# Mutating a nanobody against an AlpA family phage regulatory protein

The target is an AlpA family phage regulatory protein from Pseudomonadota: MEKELRRASKVLISKKQLLEMIPLCEHTIYNFEKQGKFPQRIALSSRKVVWDLAEVEAWIDACKHSSPAPRPGMGA

The starting nanobody, numbered sequentially along its chain: QVQLVESGGGLVQAGGSLRLSCAASERSYRIVEMGWFRQAPGKEREFVAAIRSYGGSTDYADSVKGRFTISRDNNKNTISLQMNSLKPEDTAVYYCAAKESYLPSRRAKDYDHWGQGTQVTVSS

Computed backbone of the complex, before any changes:
Amino acid sequence: MEKELRRASKVLISKKQLLEMIPLCEHTIYNFEKQGKFPQRIALSSRKVVWDLAEVEAWIDACKHSSPAPRPGMGA
Amino acid sequence: QVQLVESGGGLVQAGGSLRLSCAASERSYRIVEMGWFRQAPGKEREFVAAIRSYGGSTDYADSVKGRFTISRDNNKNTISLQMNSLKPEDTAVYYCAAKESYLPSRRAKDYDHWGQGTQVTVSS
Repeated sequence: MEKELRRASKVLISKKQLLEMIPLCEHTIYNFEKQGKFPQRIALSSRKVVWDLAEVEAWIDACKHSSPAPRPGMGA
Repeated sequence: QVQLVESGGGLVQAGGSLRLSCAASERSYRIVEMGWFRQAPGKEREFVAAIRSYGGSTDYADSVKGRFTISRDNNKNTISLQMNSLKPEDTAVYYCAAKESYLPSRRAKDYDHWGQGTQVTVSS
């Protein structure tokens, strides 16, 4: 159990801040979350959701290291 | 290909402590959660604890809360499980596991990478 934070590392960001960092629409982000392909939102209240900045930054880093692959079967 | 290697298992008397470690062979940006499962003879493999690779959130099975502590070491590719106040019912093979999906889950089938397991035996 962590009692004293040697480094105060938890930063939470709002939906507005997230959309400024990642140029995707809300529906795309929601679908990625449902598929497990994007960090899960944290409900602070019934109307307020946030994300863990460290996880979002790690997601961005993972995208930078992804290799594009041809999509099979995407024809006419 | 990520390989997970556990260490630290052994024999201990009830009330004692052990510390397990799990090292990943390489950094993978796709691994978002690592944790421990255990399997006692004649039982199903069960969730013990997990920690998010980024952000550090933890999750514990009810049977180990307050006795076990999962952590990430300064080596980014290593997690540890400090096991205190051990009971004979904690006797099991402990497996390190890693998951690539951000969806929370305690189910073994949702974990993508597994170690070989390390035996923990708690005697009376």

All structures here are predicted, and every binding outcome is computed from them rather than measured.

## G to S at position 55

The nanobody's G55, in CDR2, only grazes the target's K10, D52 and A54. Given serine, the variant is expected to bind about as well as the starting design. S55 lies against target E55 and hydrogen-bonds through its backbone to K10, to no evident benefit, so the mutation is dropped.

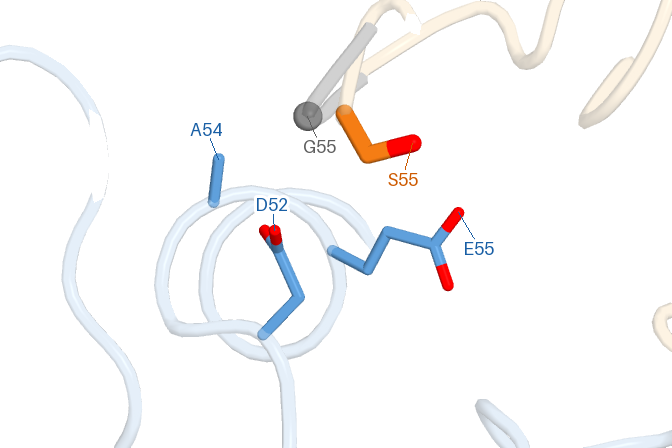
G to S at position 55, with the old residue gray, the new one orange and target D52, A54 and E55 blue. In every panel, a dashed line is a polar contact in that particular model; some don't hold up in repeat predictions, and the text doesn't count them.

## Y to F at position 102

In CDR3, Y102 makes a backbone-to-backbone hydrogen bond with target G36 and rests against G36, K37, F38, P39 and W59. Phenylalanine seems to hurt predicted binding. It keeps those contacts and adds target E55, so the contacts don't explain the cost of losing the hydroxyl.

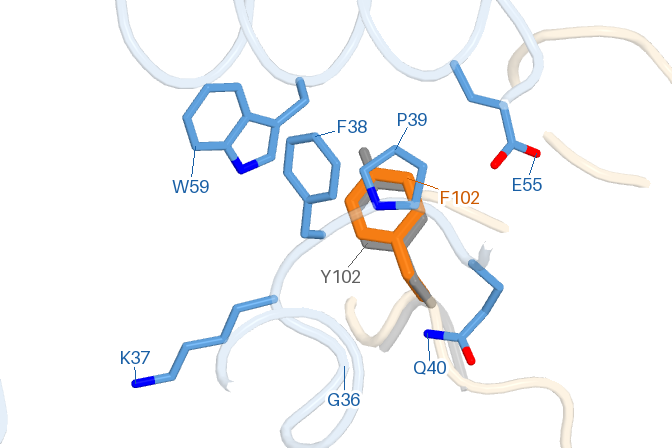
Y to F at position 102, with target G36 to Q40, E55 and W59.

## Y to L at position 102

Leucine replaces the same tyrosine, whose ring lies along the target's G36 to P39 loop. Following this mutation, predicted binding is far worse than for the starting design. No reliable pose emerges, perhaps because a smaller, branched side chain cannot cover the loop as a ring does.

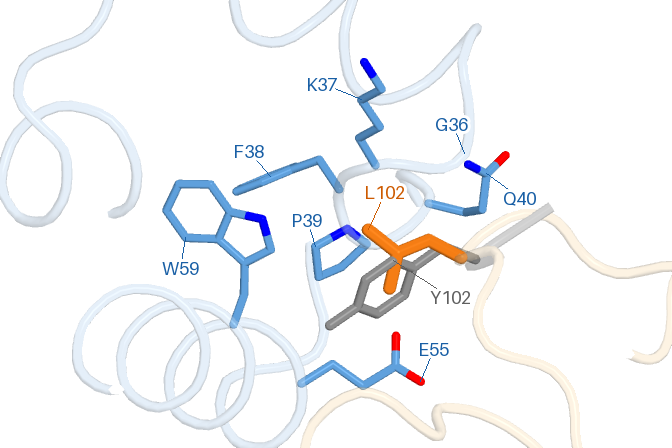
Y to L at position 102, laid onto the earlier pose, with target G36 to Q40.

## Y to F at position 102 and L to K at position 103

This variant changes both Y102 and its CDR3 neighbor L103, which touches target Q35 and G36. Against the starting design, computed binding is far worse, with no dependable pose. Phenylalanine alone costs less, suggesting that the charged lysine adds to the damage.

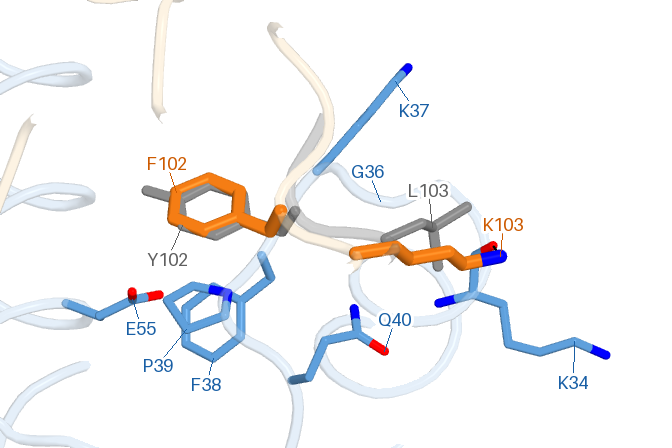
Y to F at position 102 and L to K at position 103, with target K34 and G36 to Q40.

## Y to N at position 29

Y29, in CDR1, lies against D61, A62 and H65 on a target helix. With asparagine, the interface is predicted to weaken. Only the A62 contact survives, probably because the short polar side chain cannot span the patch.

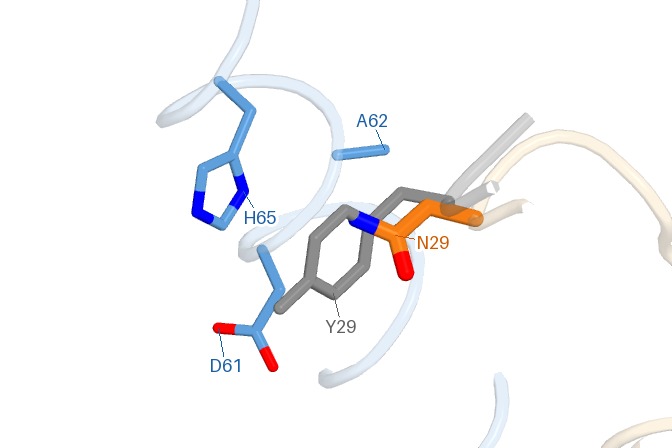
Y to N at position 29, with target D61, A62 and H65.

## L to Q at position 103

The nanobody's L103 presents a nonpolar surface to target Q35 and G36. Given glutamine, the variant is expected to bind far less well than the starting design. Q103 keeps G36 and hydrogen-bonds to the backbone of target K34, but loses Q35. That bond may not repay the cost of stripping water from an amide.

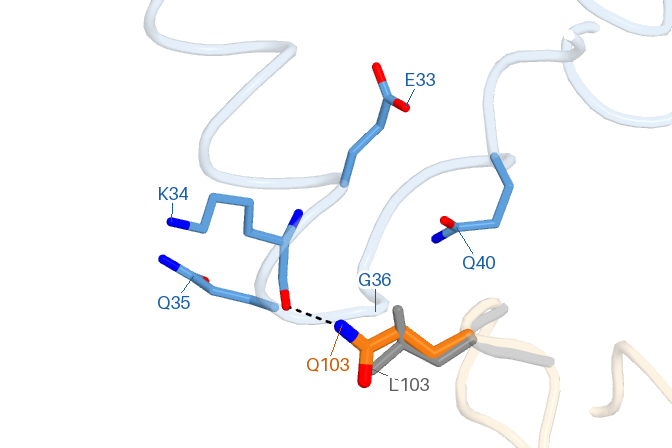
L to Q at position 103, with target E33 to G36 and Q40.

## I to V at position 31

I31, in CDR1, has no lasting contact with the target. Shortening it to valine seems to matter little for predicted binding. V31 makes none either, consistent with a conservative change outside the interface.

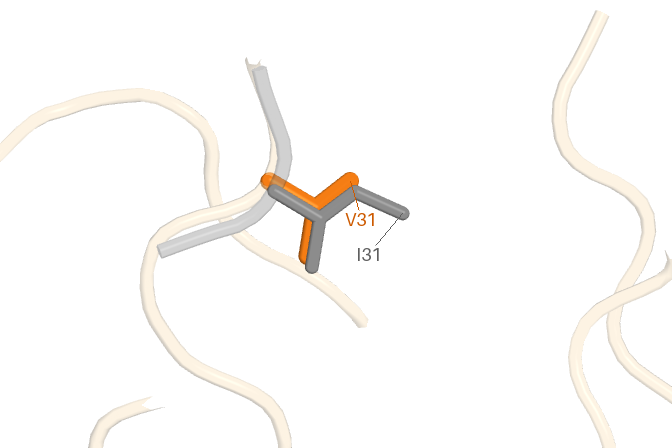
I to V at position 31, with no target residue close enough to draw.

## Y to V at position 29

Valine replaces the CDR1 tyrosine that spans target D61, A62 and H65. The target is then predicted to be bound less well than by the starting design. Like asparagine, valine touches only A62, which points to reach rather than polarity as the problem.

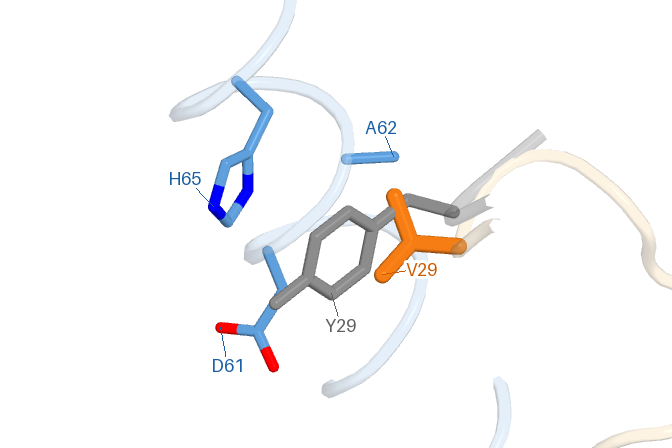
Y to V at position 29, with target D61, A62 and H65.

## Y to Q at position 54 and L to S at position 103

Y54, in CDR2, sits on the target's helical A54, E55 and A58, while L103 meets target Q35 and G36. Compared with the starting design, modelled binding is far worse. There is no trustworthy pose; lost nonpolar packing is plausible, but neither mutation can be singled out.

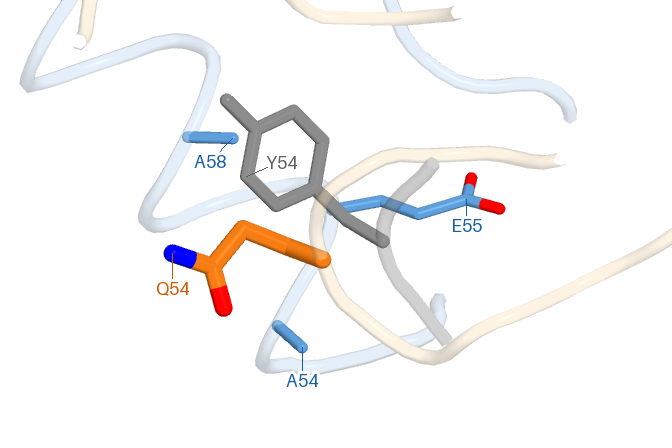
Y to Q at position 54, with target A54, E55 and A58.

## S to T at position 57

S57, in CDR2, makes no consistent target contact. With threonine, the modelled interface is about as strong as before. T57 just brushes target K10, apparently too lightly to matter.

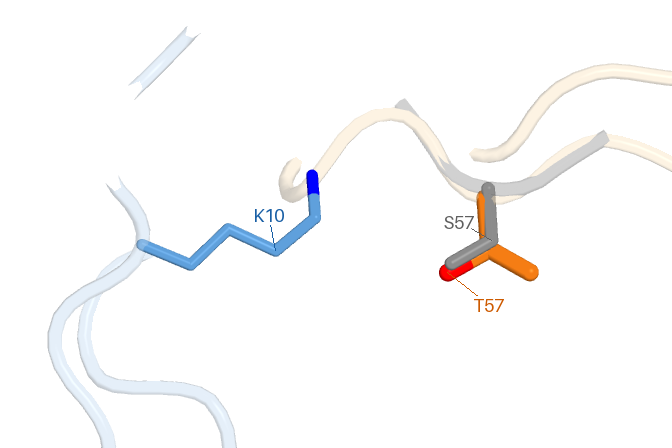
S to T at position 57, with target K10.

## S to I at position 53

S53 also lacks a persistent target contact. Given isoleucine, the variant is expected to surpass the starting design in binding, and becomes the best design so far. I53 has no such contact either, so any explanation is indirect: it may steady CDR2 between Y54 and R52, which forms a salt bridge with target E55.

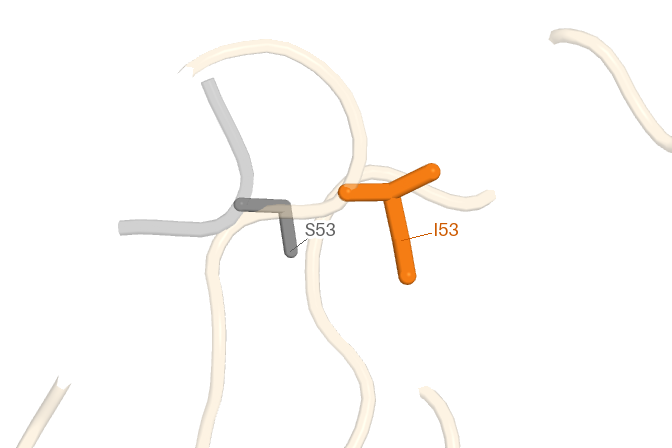
S to I at position 53, with no target residue close enough to draw.

## Y to W at position 102

With I53 in place, tryptophan replaces the tyrosine lying against target G36 to P39 and W59. This seems to help predicted binding, and is carried forward. W102 keeps the backbone hydrogen bond and loop contacts, trading target W59 for E55. Meanwhile, nanobody L103 gains target K34, and nanobody Y54 loses target A54. The broader ring may fit the loop better; reaching E55 is unlikely to suffice, since phenylalanine does that too.

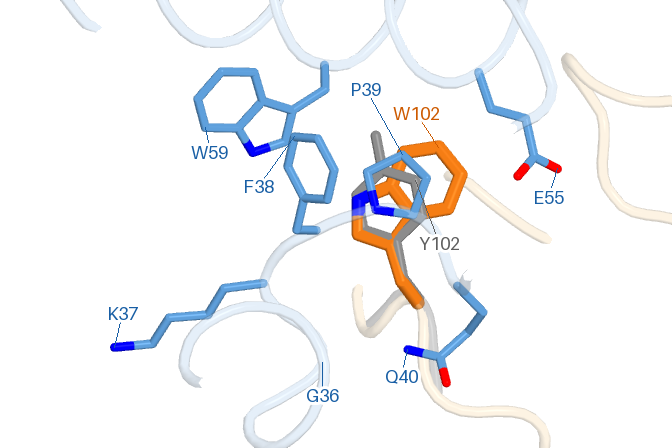
Y to W at position 102, with target G36 to Q40, E55 and W59.

## K to R at position 99

K99, in CDR3, has no stable target contact. Following mutation to arginine, predicted binding falls below that of the best design so far. R99 has none either, but nanobody L103 loses target K34, so the bulkier group may nudge CDR3.

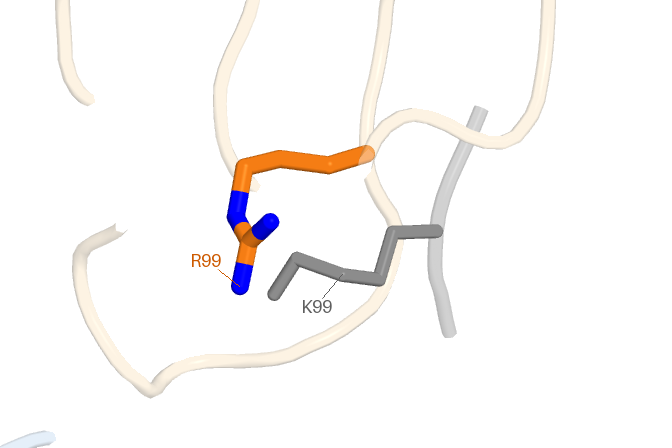
K to R at position 99, with no target residue close enough to draw.

## Y to F at position 54

The nanobody's Y54 now rests on target E55 and A58. Against the best design so far, phenylalanine gives roughly equivalent computed binding. Both contacts persist, suggesting that the ring matters more than the hydroxyl. Tyrosine stays.

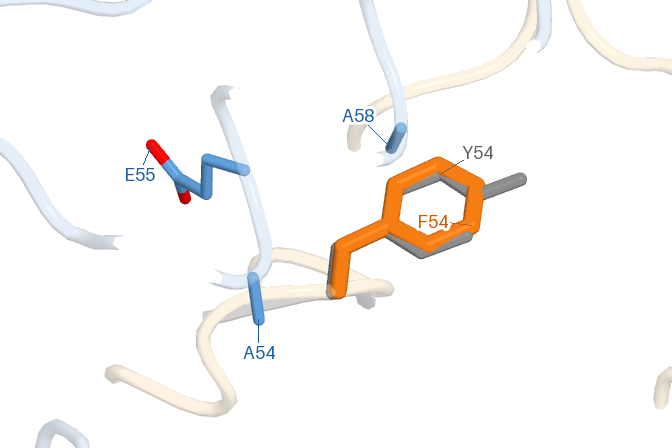
Y to F at position 54, with target A54, E55 and A58.

## L to F at position 103

The nanobody's L103 currently touches target K34, Q35 and G36. With phenylalanine, the interface is predicted to become much weaker. F103 retains these contacts and adds target Q40, so lost contacts are not the explanation. A rigid ring may fit poorly where the target's helix ends.

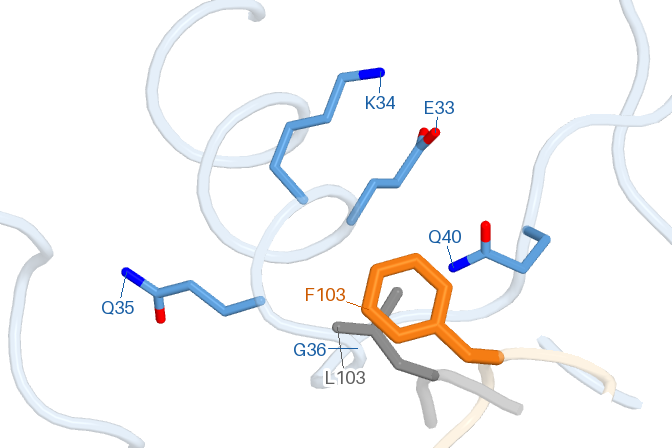
L to F at position 103, with target E33 to G36 and Q40.

## S to L at position 101 and L to Q at position 103

In CDR3, S101 skims target G36, and L103 covers K34 to G36. Given both mutations, binding is expected to fall far short of the best design so far. No convincing pose emerges. Glutamine alone is already costly in the starting design, so the part played by L101 is unclear.

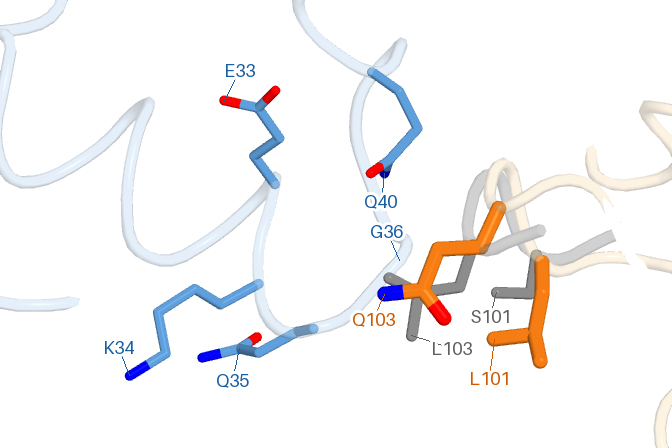
S to L at position 101 and L to Q at position 103, with target E33 to G36.

## Y to L at position 29

Y29 in CDR1 still contacts target D61, A62 and H65. Leucine seems to make little difference to predicted binding, and is not kept. It loses D61 but holds A62 and H65. Asparagine and valine both miss H65, so reaching that residue may be what counts.

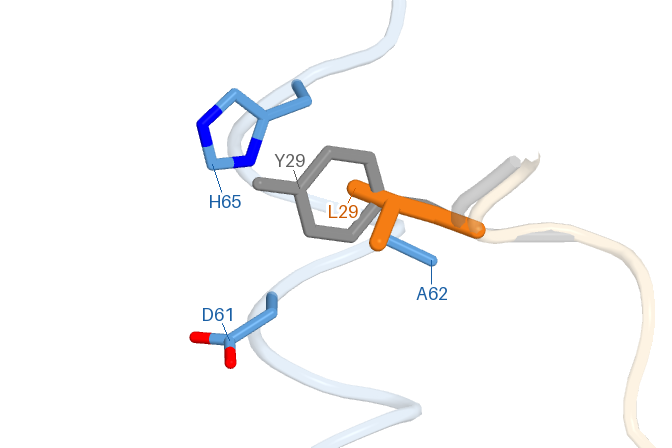
Y to L at position 29, with target D61, A62 and H65.

## E to S at position 33 and G to S at position 55

The nanobody's E33, in CDR1, has no regular target contact, while the backbone of G55 now hydrogen-bonds to target K10. Following both mutations, the target is predicted to be bound better, making this the best design so far. S33 stays out of steady contact, while S55 meets target D52 and E55 and hydrogen-bonds to E55. Serine suits that acidic patch, but is neutral on its own in the starting design, so the gain cannot be assigned to either mutation.

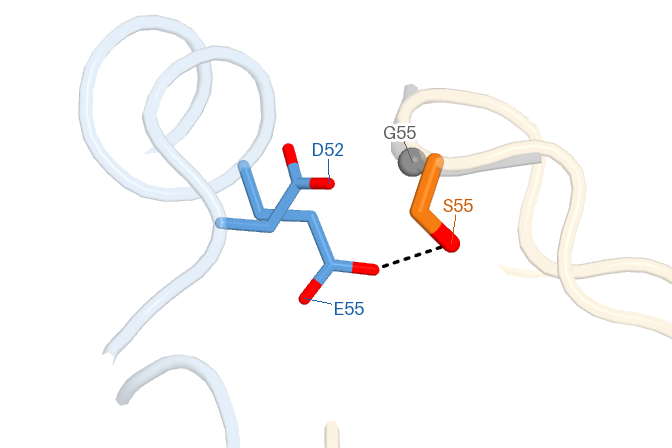
G to S at position 55, with target D52 and E55.

## W to M at position 102

W102 in CDR3 lies against target G36 to P39 and E55. Relative to the best design so far, methionine gives far worse computed binding. As with leucine, the pose is uncertain, suggesting that hydrophobicity without a ring is insufficient.

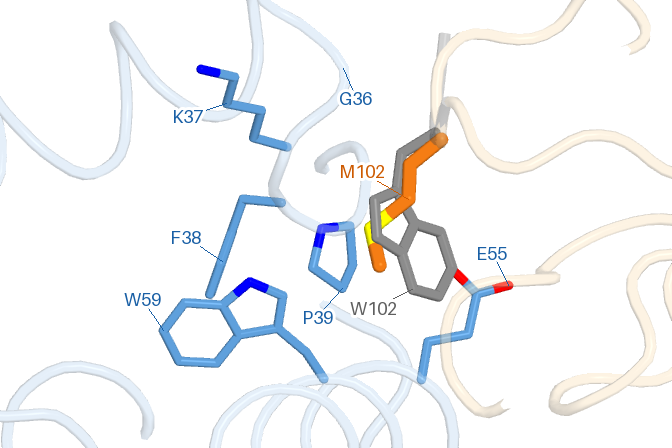
W to M at position 102, with target G36 to P39, E55 and W59.

## The resulting design

The best design overall carries E to S at position 33, S to I at position 53, G to S at position 55 and Y to W at position 102. Its interface is confidently modelled, and it is predicted to bind far better than the starting nanobody.

Its sequence: QVQLVESGGGLVQAGGSLRLSCAASERSYRIVSMGWFRQAPGKEREFVAAIRIYSGSTDYADSVKGRFTISRDNNKNTISLQMNSLKPEDTAVYYCAAKESWLPSRRAKDYDHWGQGTQVTVSS

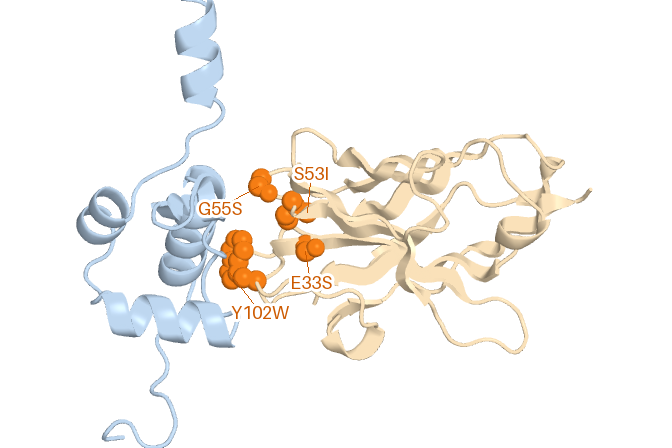
The final complex, with the target pale blue, the nanobody pale orange and the mutated side chains as orange spheres.

## What this target wants from a binder

The predictions favor a CDR3 that hydrogen-bonds to the backbone of target G36 and covers that loop with an aromatic residue at 102, preferably tryptophan, then tyrosine. Leucine is preferred at 103, with P104 resting on target Q40.

Along the target's helix, they favor a ring at binder position 54 and a side chain at 29 long enough to reach H65, such as tyrosine or leucine. Binder R52 and S55 engage target E55, although R52, like P104, is never varied. Away from direct contact, isoleucine is favored at 53, while S33 is supported only together with S55.

In the binder, the predictions argue most strongly against leucine or methionine at 102 and glutamine, phenylalanine or probably lysine at 103. They also disfavor phenylalanine at 102, short side chains at 29 and arginine at 99.